The target was a bacterial CBS domain-containing protein: MTHELLSVEPTILVQDAVQLMDKHNIGALAILSPIQDLLGIFTERDLLRRVIAKKLDPAKTKIEQVMTPKVMVAQASDNAMDLVEVMFREKFRHLPVVDGRKIVGIISLKDFYKCLLQKQL

The starting binder was a nanobody, numbered sequentially along its chain: QVQLQESGGGLVQAGGSLRLSCTVSGRLFASSVLGWFRQAAGKGREFVAAMVNYDGRTYHTDSVKGRFTISKDSAKNTMYLQMNSLKPEDTAVYYCAHAYRPPVDFEPEDFSNWGQGTQVTVSS

In silico complex, binder last:
């Protein structure tokens, strides 16, 4: 839950979005409206399943056409282990986190795993 | 596993009121989407109302707007459906339902967990 939020507008092209994800070494982007409402997320899995497998041209495809809308959001106050359990059961790898209605971050299963490994070491 | 238990159904005269309750077991109530569906005899389940808990948005089907109010008590992990101005066509088994993702169209298949239902009968 320490990752800085990285977000983009829905009209960004997929090519530009994946370059941003590569530059920042992240597996997901939040897609926000101009008034900062969460419209969805775009993940490496979305790139695989909705862009490449569908033979869409990343240089001509807007991210809103291929993002995952209607995602579960976690409250900042939610218990971390409860979130991990749901993420495994529902096969979510990324989960936006809100405080009230405002998106404050995205957590990944990798973030929880790193935290657990650091605690053991 | 989320488990749901409805209560508060019964027999009521047209124009009357009834409050249904749905107690949700399990964790992450605040991050849940909860809904009410109903099934009249010989028909499929139809959407009645829903609440997205993280932002408090509520949704109602047109036939119940202004008459039914969905609400919650997070301390009790409980969702409510206040039904006012009841009509005979509201007669049905009412089910509560749970999902983690907000549904697109609030179809029954968008919800992962269901209660066993509570009968509401509105006499004329």
């Amino acid at each position: 839950m320490t990752h800085e939020l990285l977000s983009v507008e829905p009209t960004i092209l997929v090519q530009d979005a994946v370059q941003l994800m590569d530059k920042h070494n992240i597996g997901a982007l939040a897609i926000l409206s101009p008034i900062q409402d969460l419209l969805g997320i775009f993940t490496e899995r979305d790139l695989l399943r909705r862009v490449i497998a569908k033979k869409l041209d990343p240089a001509k495809t807007k991210i809103e056409q291929v993002m995952t809308p209607k995602v579960m959001v976690a409250q900042a106050s939610d218990n971390a282990m409860d979130l991990v359990e749901v993420m495994f059961r529902e096969k979510f790898r990324h989960l936006p986190v809100v405080d009230g209605r405002k998106i404050v971050g995205i957590i990944s299963l990798k973030d929880f795993y790193k935290c657990l490994l650091q605690k053991q070491l | 596993q989320v488990q749901l238990q409805e209560s508060g159904g019964g027999l009521v005269q047209a124009g009357g009121s009834l409050r249904l309750s749905c107690t949700v077991s399990g964790r992450l109530f605040a991050s849940s989407v909860l809904g009410w569906f109903r099934q009249a005899a010989g028909k499929g389940r139809e959407f009645v109302a829903a609440m997205v808990n993280y932002d408090g948005r509520t949704y109602h089907t047109d036939s119940v707007k202004g008459r039914f109010t969905i609400s919650k008590d997070s301390a009790k992990n409980t969702m409510y459906l206040q039904m006012n101005s009841l009509k005979p066509e509201d007669t049905a088994v009412y089910y509560c339902a749970h999902a983690y993702r907000p549904p697109v169209d609030f179809e029954p298949e968008d919800f992962s967990n269901w209660g066993q239902g509570t009968q509401v009968t509105v006499s004329s």

All structures and binding outcomes described here were computed rather than measured.

The first mutant changed alanine 99 to glycine and proline 103 to glycine in the binder's CDR3, and the predicted effect was weaker binding. Ala99 had made no steady target contact and Pro103 had only grazed target Lys70, yet the mutant could not be placed reliably. Two glycines may have made the loop too flexible. The starting design was retained.

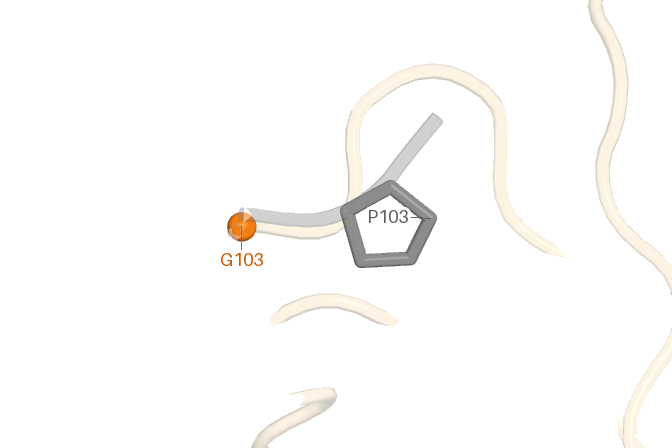
Proline 103 to glycine, overlaid on the earlier design's pose, with old side chains gray, new ones orange and target residues blue, though none is near enough to appear here. In every panel, a dashed line is a polar contact in that particular model; the description keeps to bonds found in a majority of the models.

With arginine 27 changed to serine in CDR1 and proline 102 to aspartate in CDR3, the binder was predicted to bind worse. Arg27 had formed a salt bridge with target Asp82, and Pro102 had rested against target Lys70 and Val71. No dependable pose emerged. Losing either the charge pair or the proline ring could have been responsible, and both mutations were dropped.

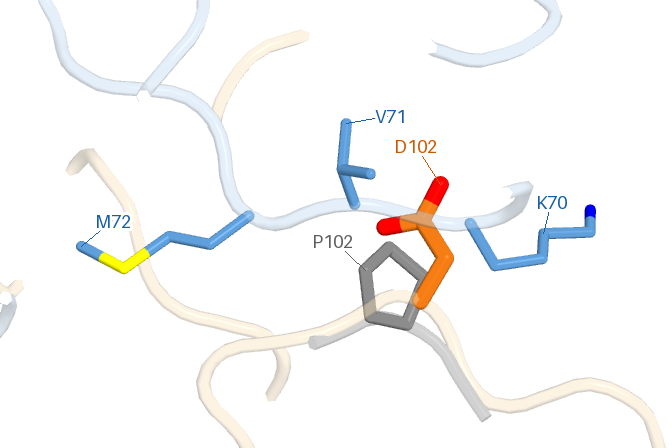
Proline 102 to aspartate, with target Lys70, Val71 and Met72.

The model estimated that changing tyrosine 100 to phenylalanine in CDR3 left binding about the same. Both rings lay against target Met72, Val86 and Glu90, suggesting that the ring made the useful contact and the hydroxyl added little. The starting design stayed in place.

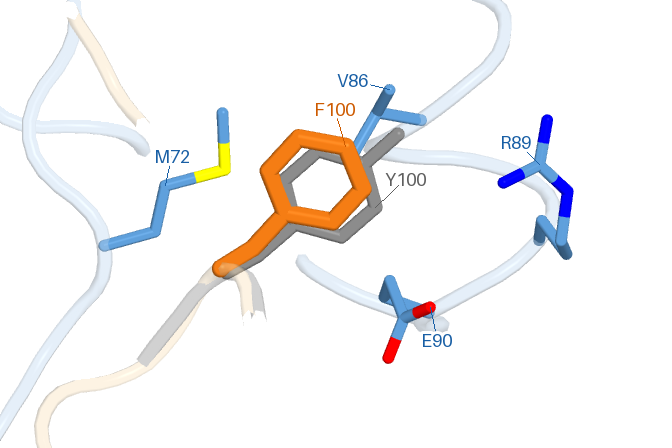
Tyrosine 100 to phenylalanine, with target Met72, Val86, Arg89 and Glu90.

For tyrosine 100 to leucine together with arginine 101 to tyrosine, the prediction was a loss of binding. The mutant gave up the ring against target Met72, Val86 and Glu90 and the long basic side chain along target Lys70 and Phe92. Its pose was uncertain, the two effects could not be separated, and it was set aside.

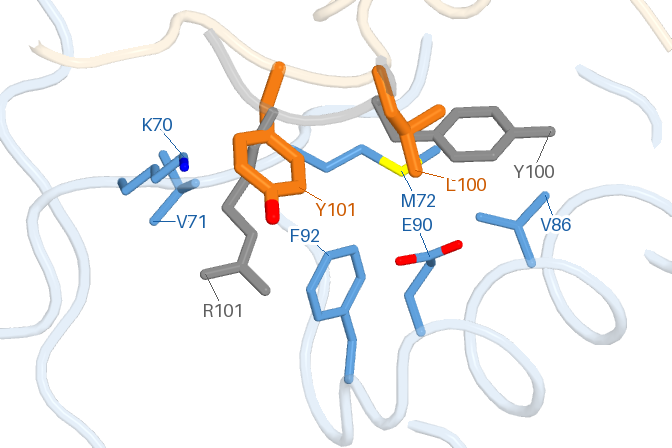
Tyrosine 100 to leucine and arginine 101 to tyrosine, with target Lys70, Val71, Met72, Val86, Glu90 and Phe92.

Changing alanine 30 to asparagine in CDR1 was predicted to leave the binder holding the target more tightly. Both residues only brushed target Gln75, so the contacts did not explain the predicted gain. This mutant became the best design so far.

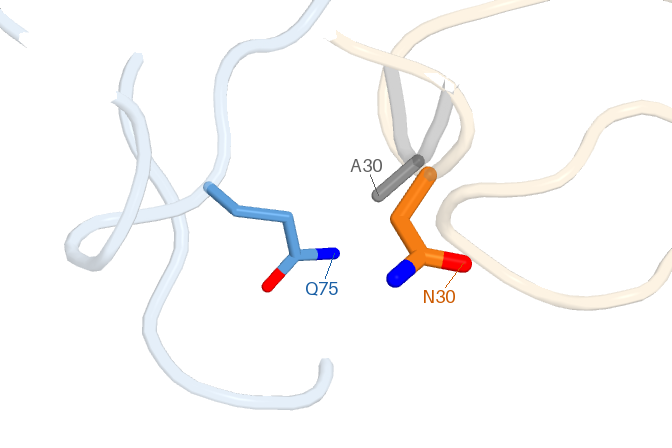
Alanine 30 to asparagine, with target Gln75.

The mutant carrying arginine 27 to lysine and arginine 101 to tryptophan was strongly disfavored in the prediction, relative to the best design so far. Arg27 had paired with target Asp82, and binder Arg101 had lain along target Lys70. Lysine kept the charge at 27 but had less reach, while tryptophan put a bulky, neutral ring at 101. Either might have accounted for the unresolved pose, and neither was kept.

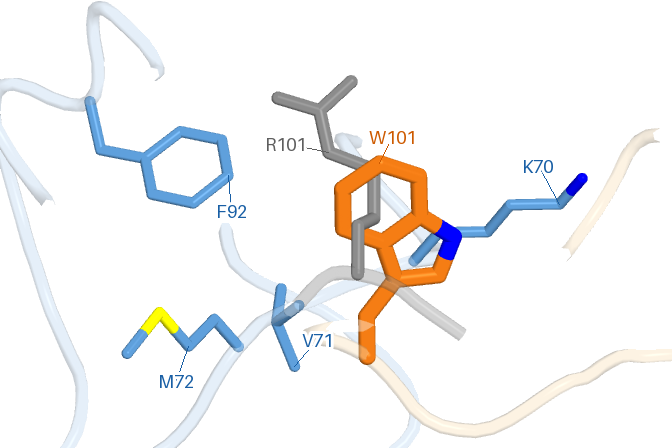
Arginine 101 to tryptophan, with target Lys70, Val71, Met72 and Phe92.

The predicted effect of asparagine 30 to serine with tyrosine 54 to isoleucine was much weaker binding. Asn30 had scarcely met target Gln75, whereas Tyr54 in CDR2 had covered target Val73 and Val98. Isoleucine, though hydrophobic, may have been a poor substitute for a broad ring, but the mutant also removed the helpful asparagine. It had no reliable pose and was discarded.

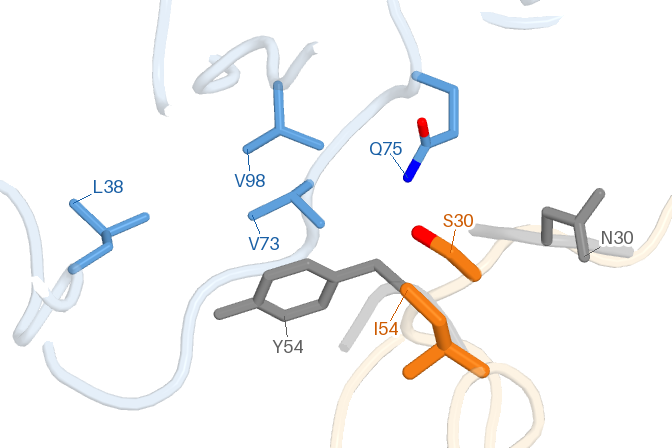
Asparagine 30 to serine and tyrosine 54 to isoleucine, with target Leu38, Val73, Gln75 and Val98.

With tyrosine 54 changed to methionine and proline 103 to phenylalanine, the binder was expected to bind far worse. A flexible chain replaced the ring on target Val73 and Val98, and a large side chain replaced the proline at the edge of target Lys70. Poorer packing or a reshaped CDR3 could explain why no clear binding mode was found. The mutant was dropped.

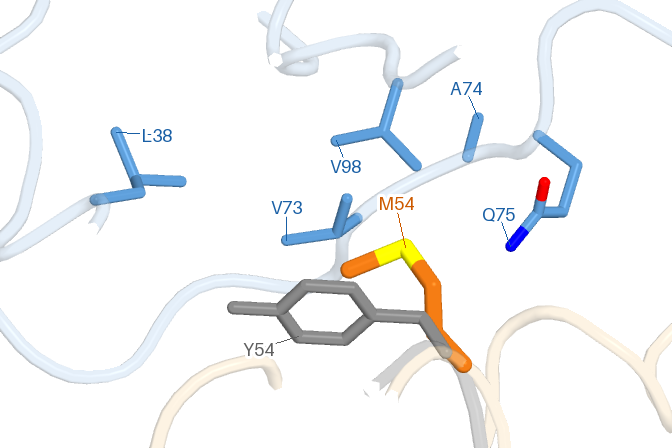
Tyrosine 54 to methionine, overlaid on the earlier design's pose, with target Leu38, Val73, Ala74, Gln75 and Val98.

The model estimated that arginine 27 to tyrosine with tyrosine 54 to alanine greatly diminished binding. Tyrosine could not reproduce the salt bridge to target Asp82, and alanine offered only a methyl group to target Val73 and Val98. The pose became uncertain, and the Asn30 mutant remained the best design so far.

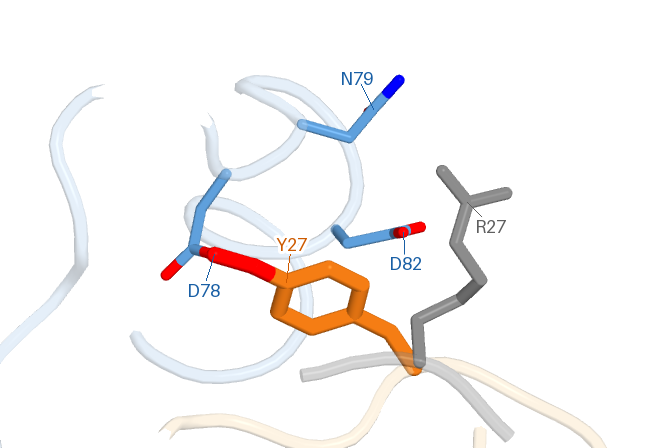
Arginine 27 to tyrosine, with target Asp78, Asn79 and Asp82.

For arginine 101 to lysine together with proline 102 to isoleucine, the prediction was a gain in binding. Binder Arg101 had leaned on target Lys70, whereas Lys101 reached Lys70, Val71 and Phe92 and hydrogen-bonded to the backbone of Glu90. Pro102 had rested on target Lys70 and Val71, whereas Ile102 formed a backbone-to-backbone hydrogen bond with Val71. Proline lacks an amide hydrogen, so replacing it may have allowed this pairing.

Nearby, binder Val104 settled against target Pro69, and binder Asp110 formed a salt bridge with target Lys70. In CDR1, Leu28 lost touch with target Val86, and Ser31 lost its bond to the backbone of target Val73. The net benefit could not be assigned to one mutation, and both were carried forward.

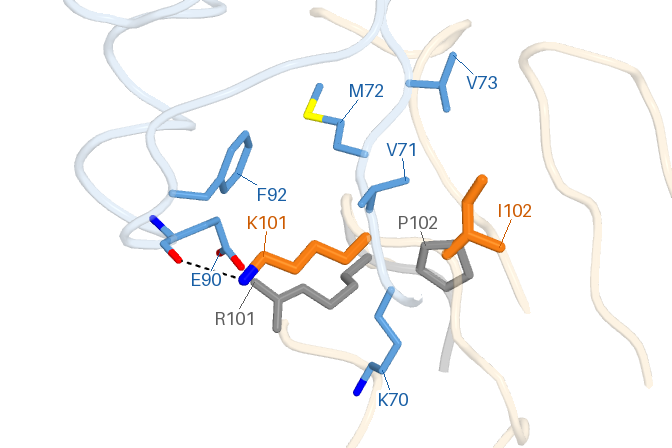
Arginine 101 to lysine and proline 102 to isoleucine, with target Lys70, Val71, Met72, Val73, Glu90 and Phe92.

Changing isoleucine 102 to leucine and aspartate 110 to threonine was expected to leave the binder attached far less tightly. Leucine could in principle have kept the backbone bond to target Val71, but neutral threonine could not form the salt bridge to target Lys70. That made the lost charge a reasonable suspect, although isoleucine's branching might also have shaped the loop. The mutant could not be positioned with confidence and was not kept.

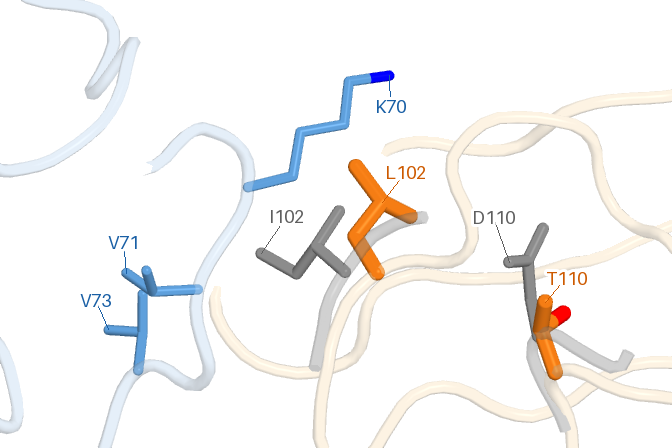
Isoleucine 102 to leucine and aspartate 110 to threonine, with target Lys70, Val71 and Val73.

The mutant carrying aspartate 55 to asparagine and tyrosine 100 to phenylalanine was predicted to be favored over the best design so far. In CDR2, Asp55 had lain against target Arg101, and Asn55 now hydrogen-bonded to it through the binder's backbone. Phe100 stayed on target Met72 and Val86 but no longer met Glu90. Binder Asn30 gained a backbone hydrogen bond to target Gln75, and binder Arg57 a salt bridge with target Asp37.

Because Phe100 alone had made little difference earlier, Asn55 was the likelier contributor, perhaps by letting CDR2 settle differently. It was never tested alone, however. Both mutations were carried forward.

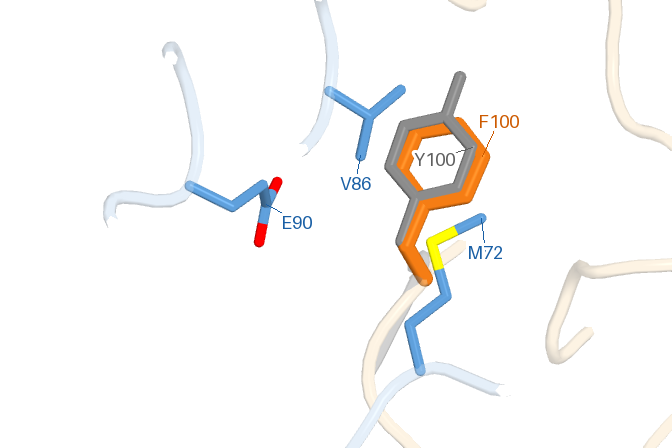
Tyrosine 100 to phenylalanine, with target Met72, Val86 and Glu90.

The computed effect of arginine 27 to lysine with tyrosine 54 to proline was much weaker binding. The mutations altered the partner of target Asp82 and removed the ring from target Val73 and Val98. Proline may also have distorted the CDR2 backbone. No trustworthy pose was obtained, and both were rejected.

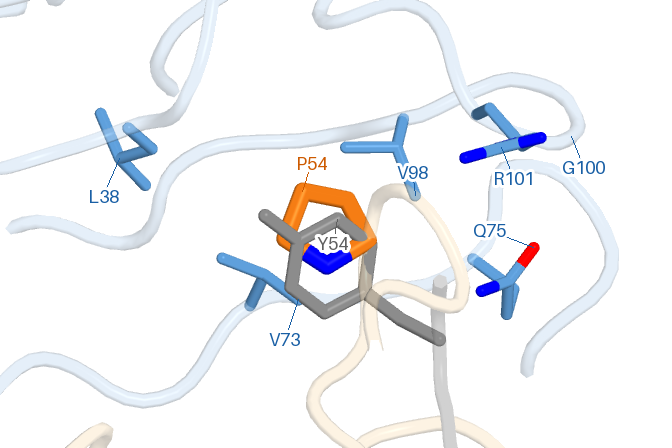
Tyrosine 54 to proline, with target Leu38, Val73, Gln75, Val98, Gly100 and Arg101.

With glycine 56 changed to serine in CDR2, the binder was expected to bind about as well as before. Each residue made only glancing contact with target Arg101, so there seemed to be room for a small side chain but little for it to gain. Gly56 was retained.

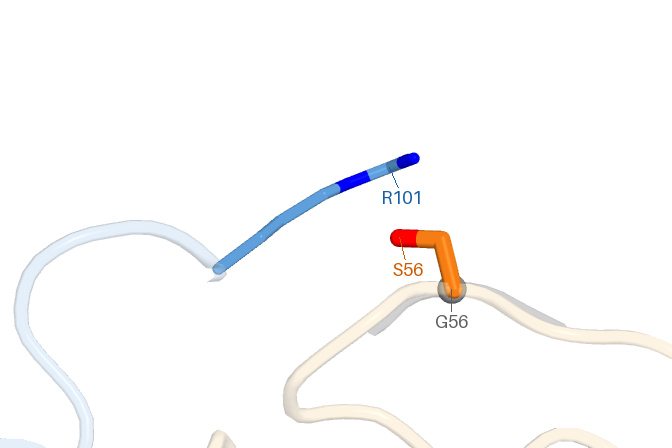
Glycine 56 to serine, with target Arg101.

The model estimated that leucine 28 to phenylalanine with tyrosine 54 to isoleucine sharply reduced binding. Leu28 in CDR1 had nestled against target Asp78, Asp82 and Leu83, where a larger ring may not have fitted. The mutant also lost the tyrosine on target Val73 and Val98, so its uncertain pose could not be blamed on Phe28 alone. It was set aside.

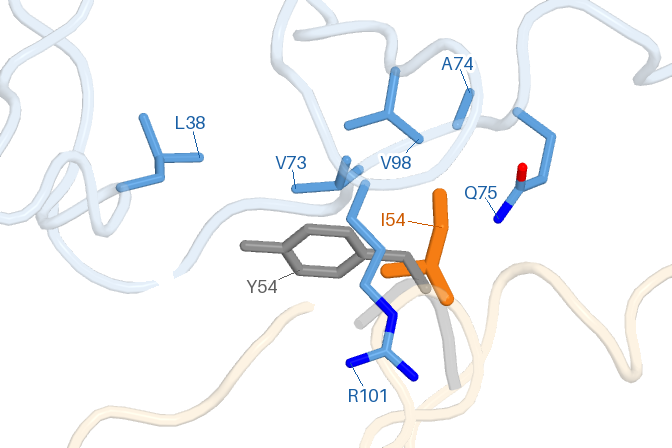
Tyrosine 54 to isoleucine, overlaid on the earlier design's pose, with target Leu38, Val73, Ala74, Gln75, Val98 and Arg101.

For glycine 56 to leucine together with arginine 57 to tyrosine, the prediction was a large loss of binding. Leu56 made no steady contact where glycine had skimmed target Arg101. Tyr57 lay against target Asp37 and hydrogen-bonded to it, replacing the salt bridge of Arg57. A neutral contact may have been worth less than the charge pair, or leucine may have strained the loop. Neither mutation was kept.

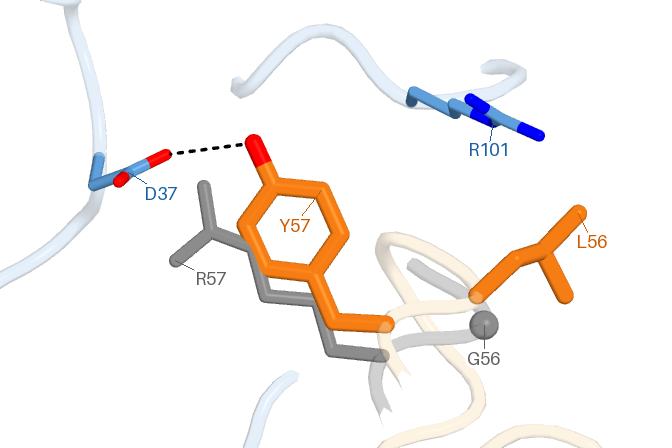
Glycine 56 to leucine and arginine 57 to tyrosine, with target Asp37 and Arg101.

Changing glycine 56 to glutamine and lysine 101 to isoleucine was predicted to leave the binder with a much looser hold. Gly56 had been peripheral, but Lys101 had stretched across target Lys70, Val71 and Phe92 to bond with the backbone of Glu90. Isoleucine lacked both the length and the amino group for this, though added bulk at 56 might also have hurt. The mutant had no clear pose and was dropped.

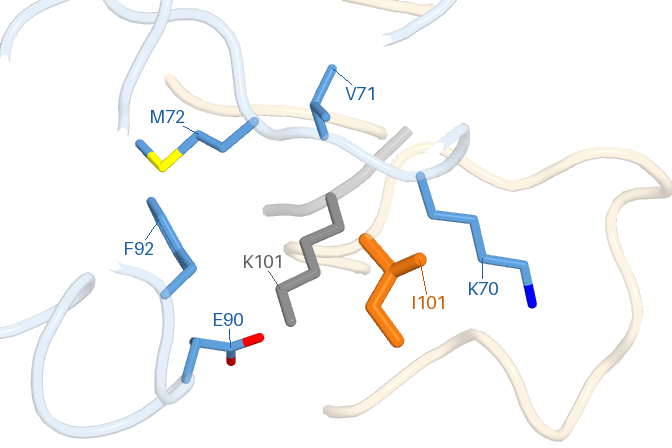
Lysine 101 to isoleucine, overlaid on the earlier design's pose, with target Lys70, Val71, Met72, Glu90 and Phe92.

The mutant carrying serine 31 to leucine and phenylalanine 100 to isoleucine was predicted to be strongly disfavored relative to the best design so far. Ser31 in CDR1 had hydrogen-bonded to target Asp78 and the backbone of Gln75, which a leucine side chain could not do. Isoleucine also removed the flat ring from target Met72 and Val86. The model could not settle on a pose, and the mutant was discarded.

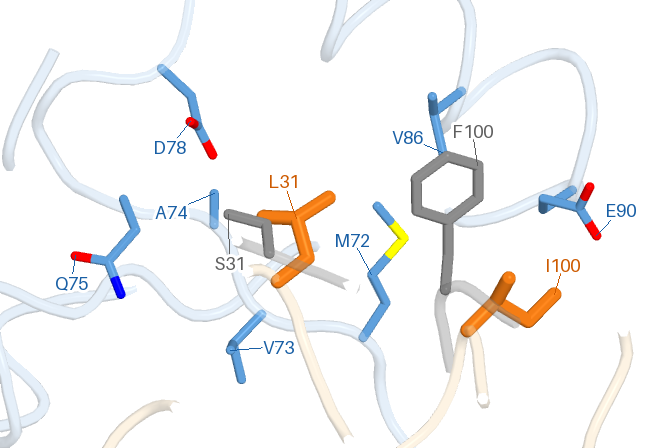
Serine 31 to leucine and phenylalanine 100 to isoleucine, with target Met72, Val73, Ala74, Gln75, Asp78, Val86 and Glu90.

The best design overall combined alanine 30 to asparagine, aspartate 55 to asparagine, tyrosine 100 to phenylalanine, arginine 101 to lysine and proline 102 to isoleucine. It had a confidently modelled interface and was predicted to bind far better than the starting design.

Its sequence was: QVQLQESGGGLVQAGGSLRLSCTVSGRLFNSSVLGWFRQAAGKGREFVAAMVNYNGRTYHTDSVKGRFTISKDSAKNTMYLQMNSLKPEDTAVYYCAHAFKIPVDFEPEDFSNWGQGTQVTVSS

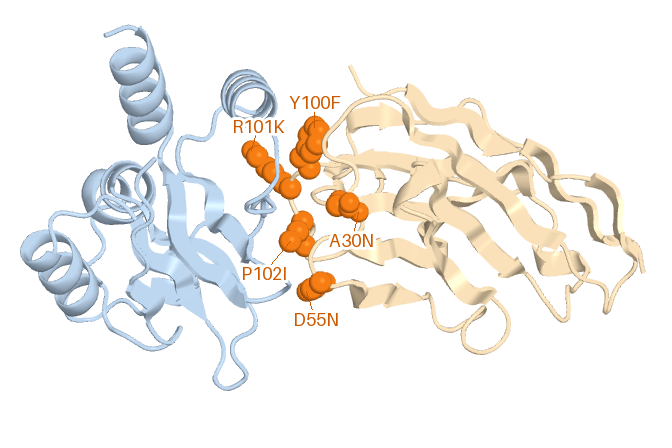
The final complex, with the target pale blue, the binder pale orange and side chains that differ from the start shown as orange spheres.

The predictions favored a binder with aromatic rings on two hydrophobic patches: Tyr54 on target Val73 and Val98, and phenylalanine or tyrosine at 100 on target Met72 and Val86. Leu28 added packing at target Leu83. Around these lay complementary charges, with binder Arg27, Arg57 and Asp110 facing target Asp82, Asp37 and Lys70, respectively.

The favored CDR3 used the slender Lys101 to reach the backbone of target Glu90, Ile102 to pair with the backbone of target Val71, and Val104 to cover target Pro69. In the other loops, the predictions favored a small hydrogen-bonding serine at 31 and asparagines at 30 and 55, beside target Gln75 and Arg101.

They argued against non-aromatic residues at 54 or 100, aromatic or branched ones at 101, neutralized salt bridges, lysine at 27, large side chains at 28, 31 or 56, and replacement of Pro103. Each of these cautions came from double mutants, so the evidence was firmer for the combinations than for any single residue.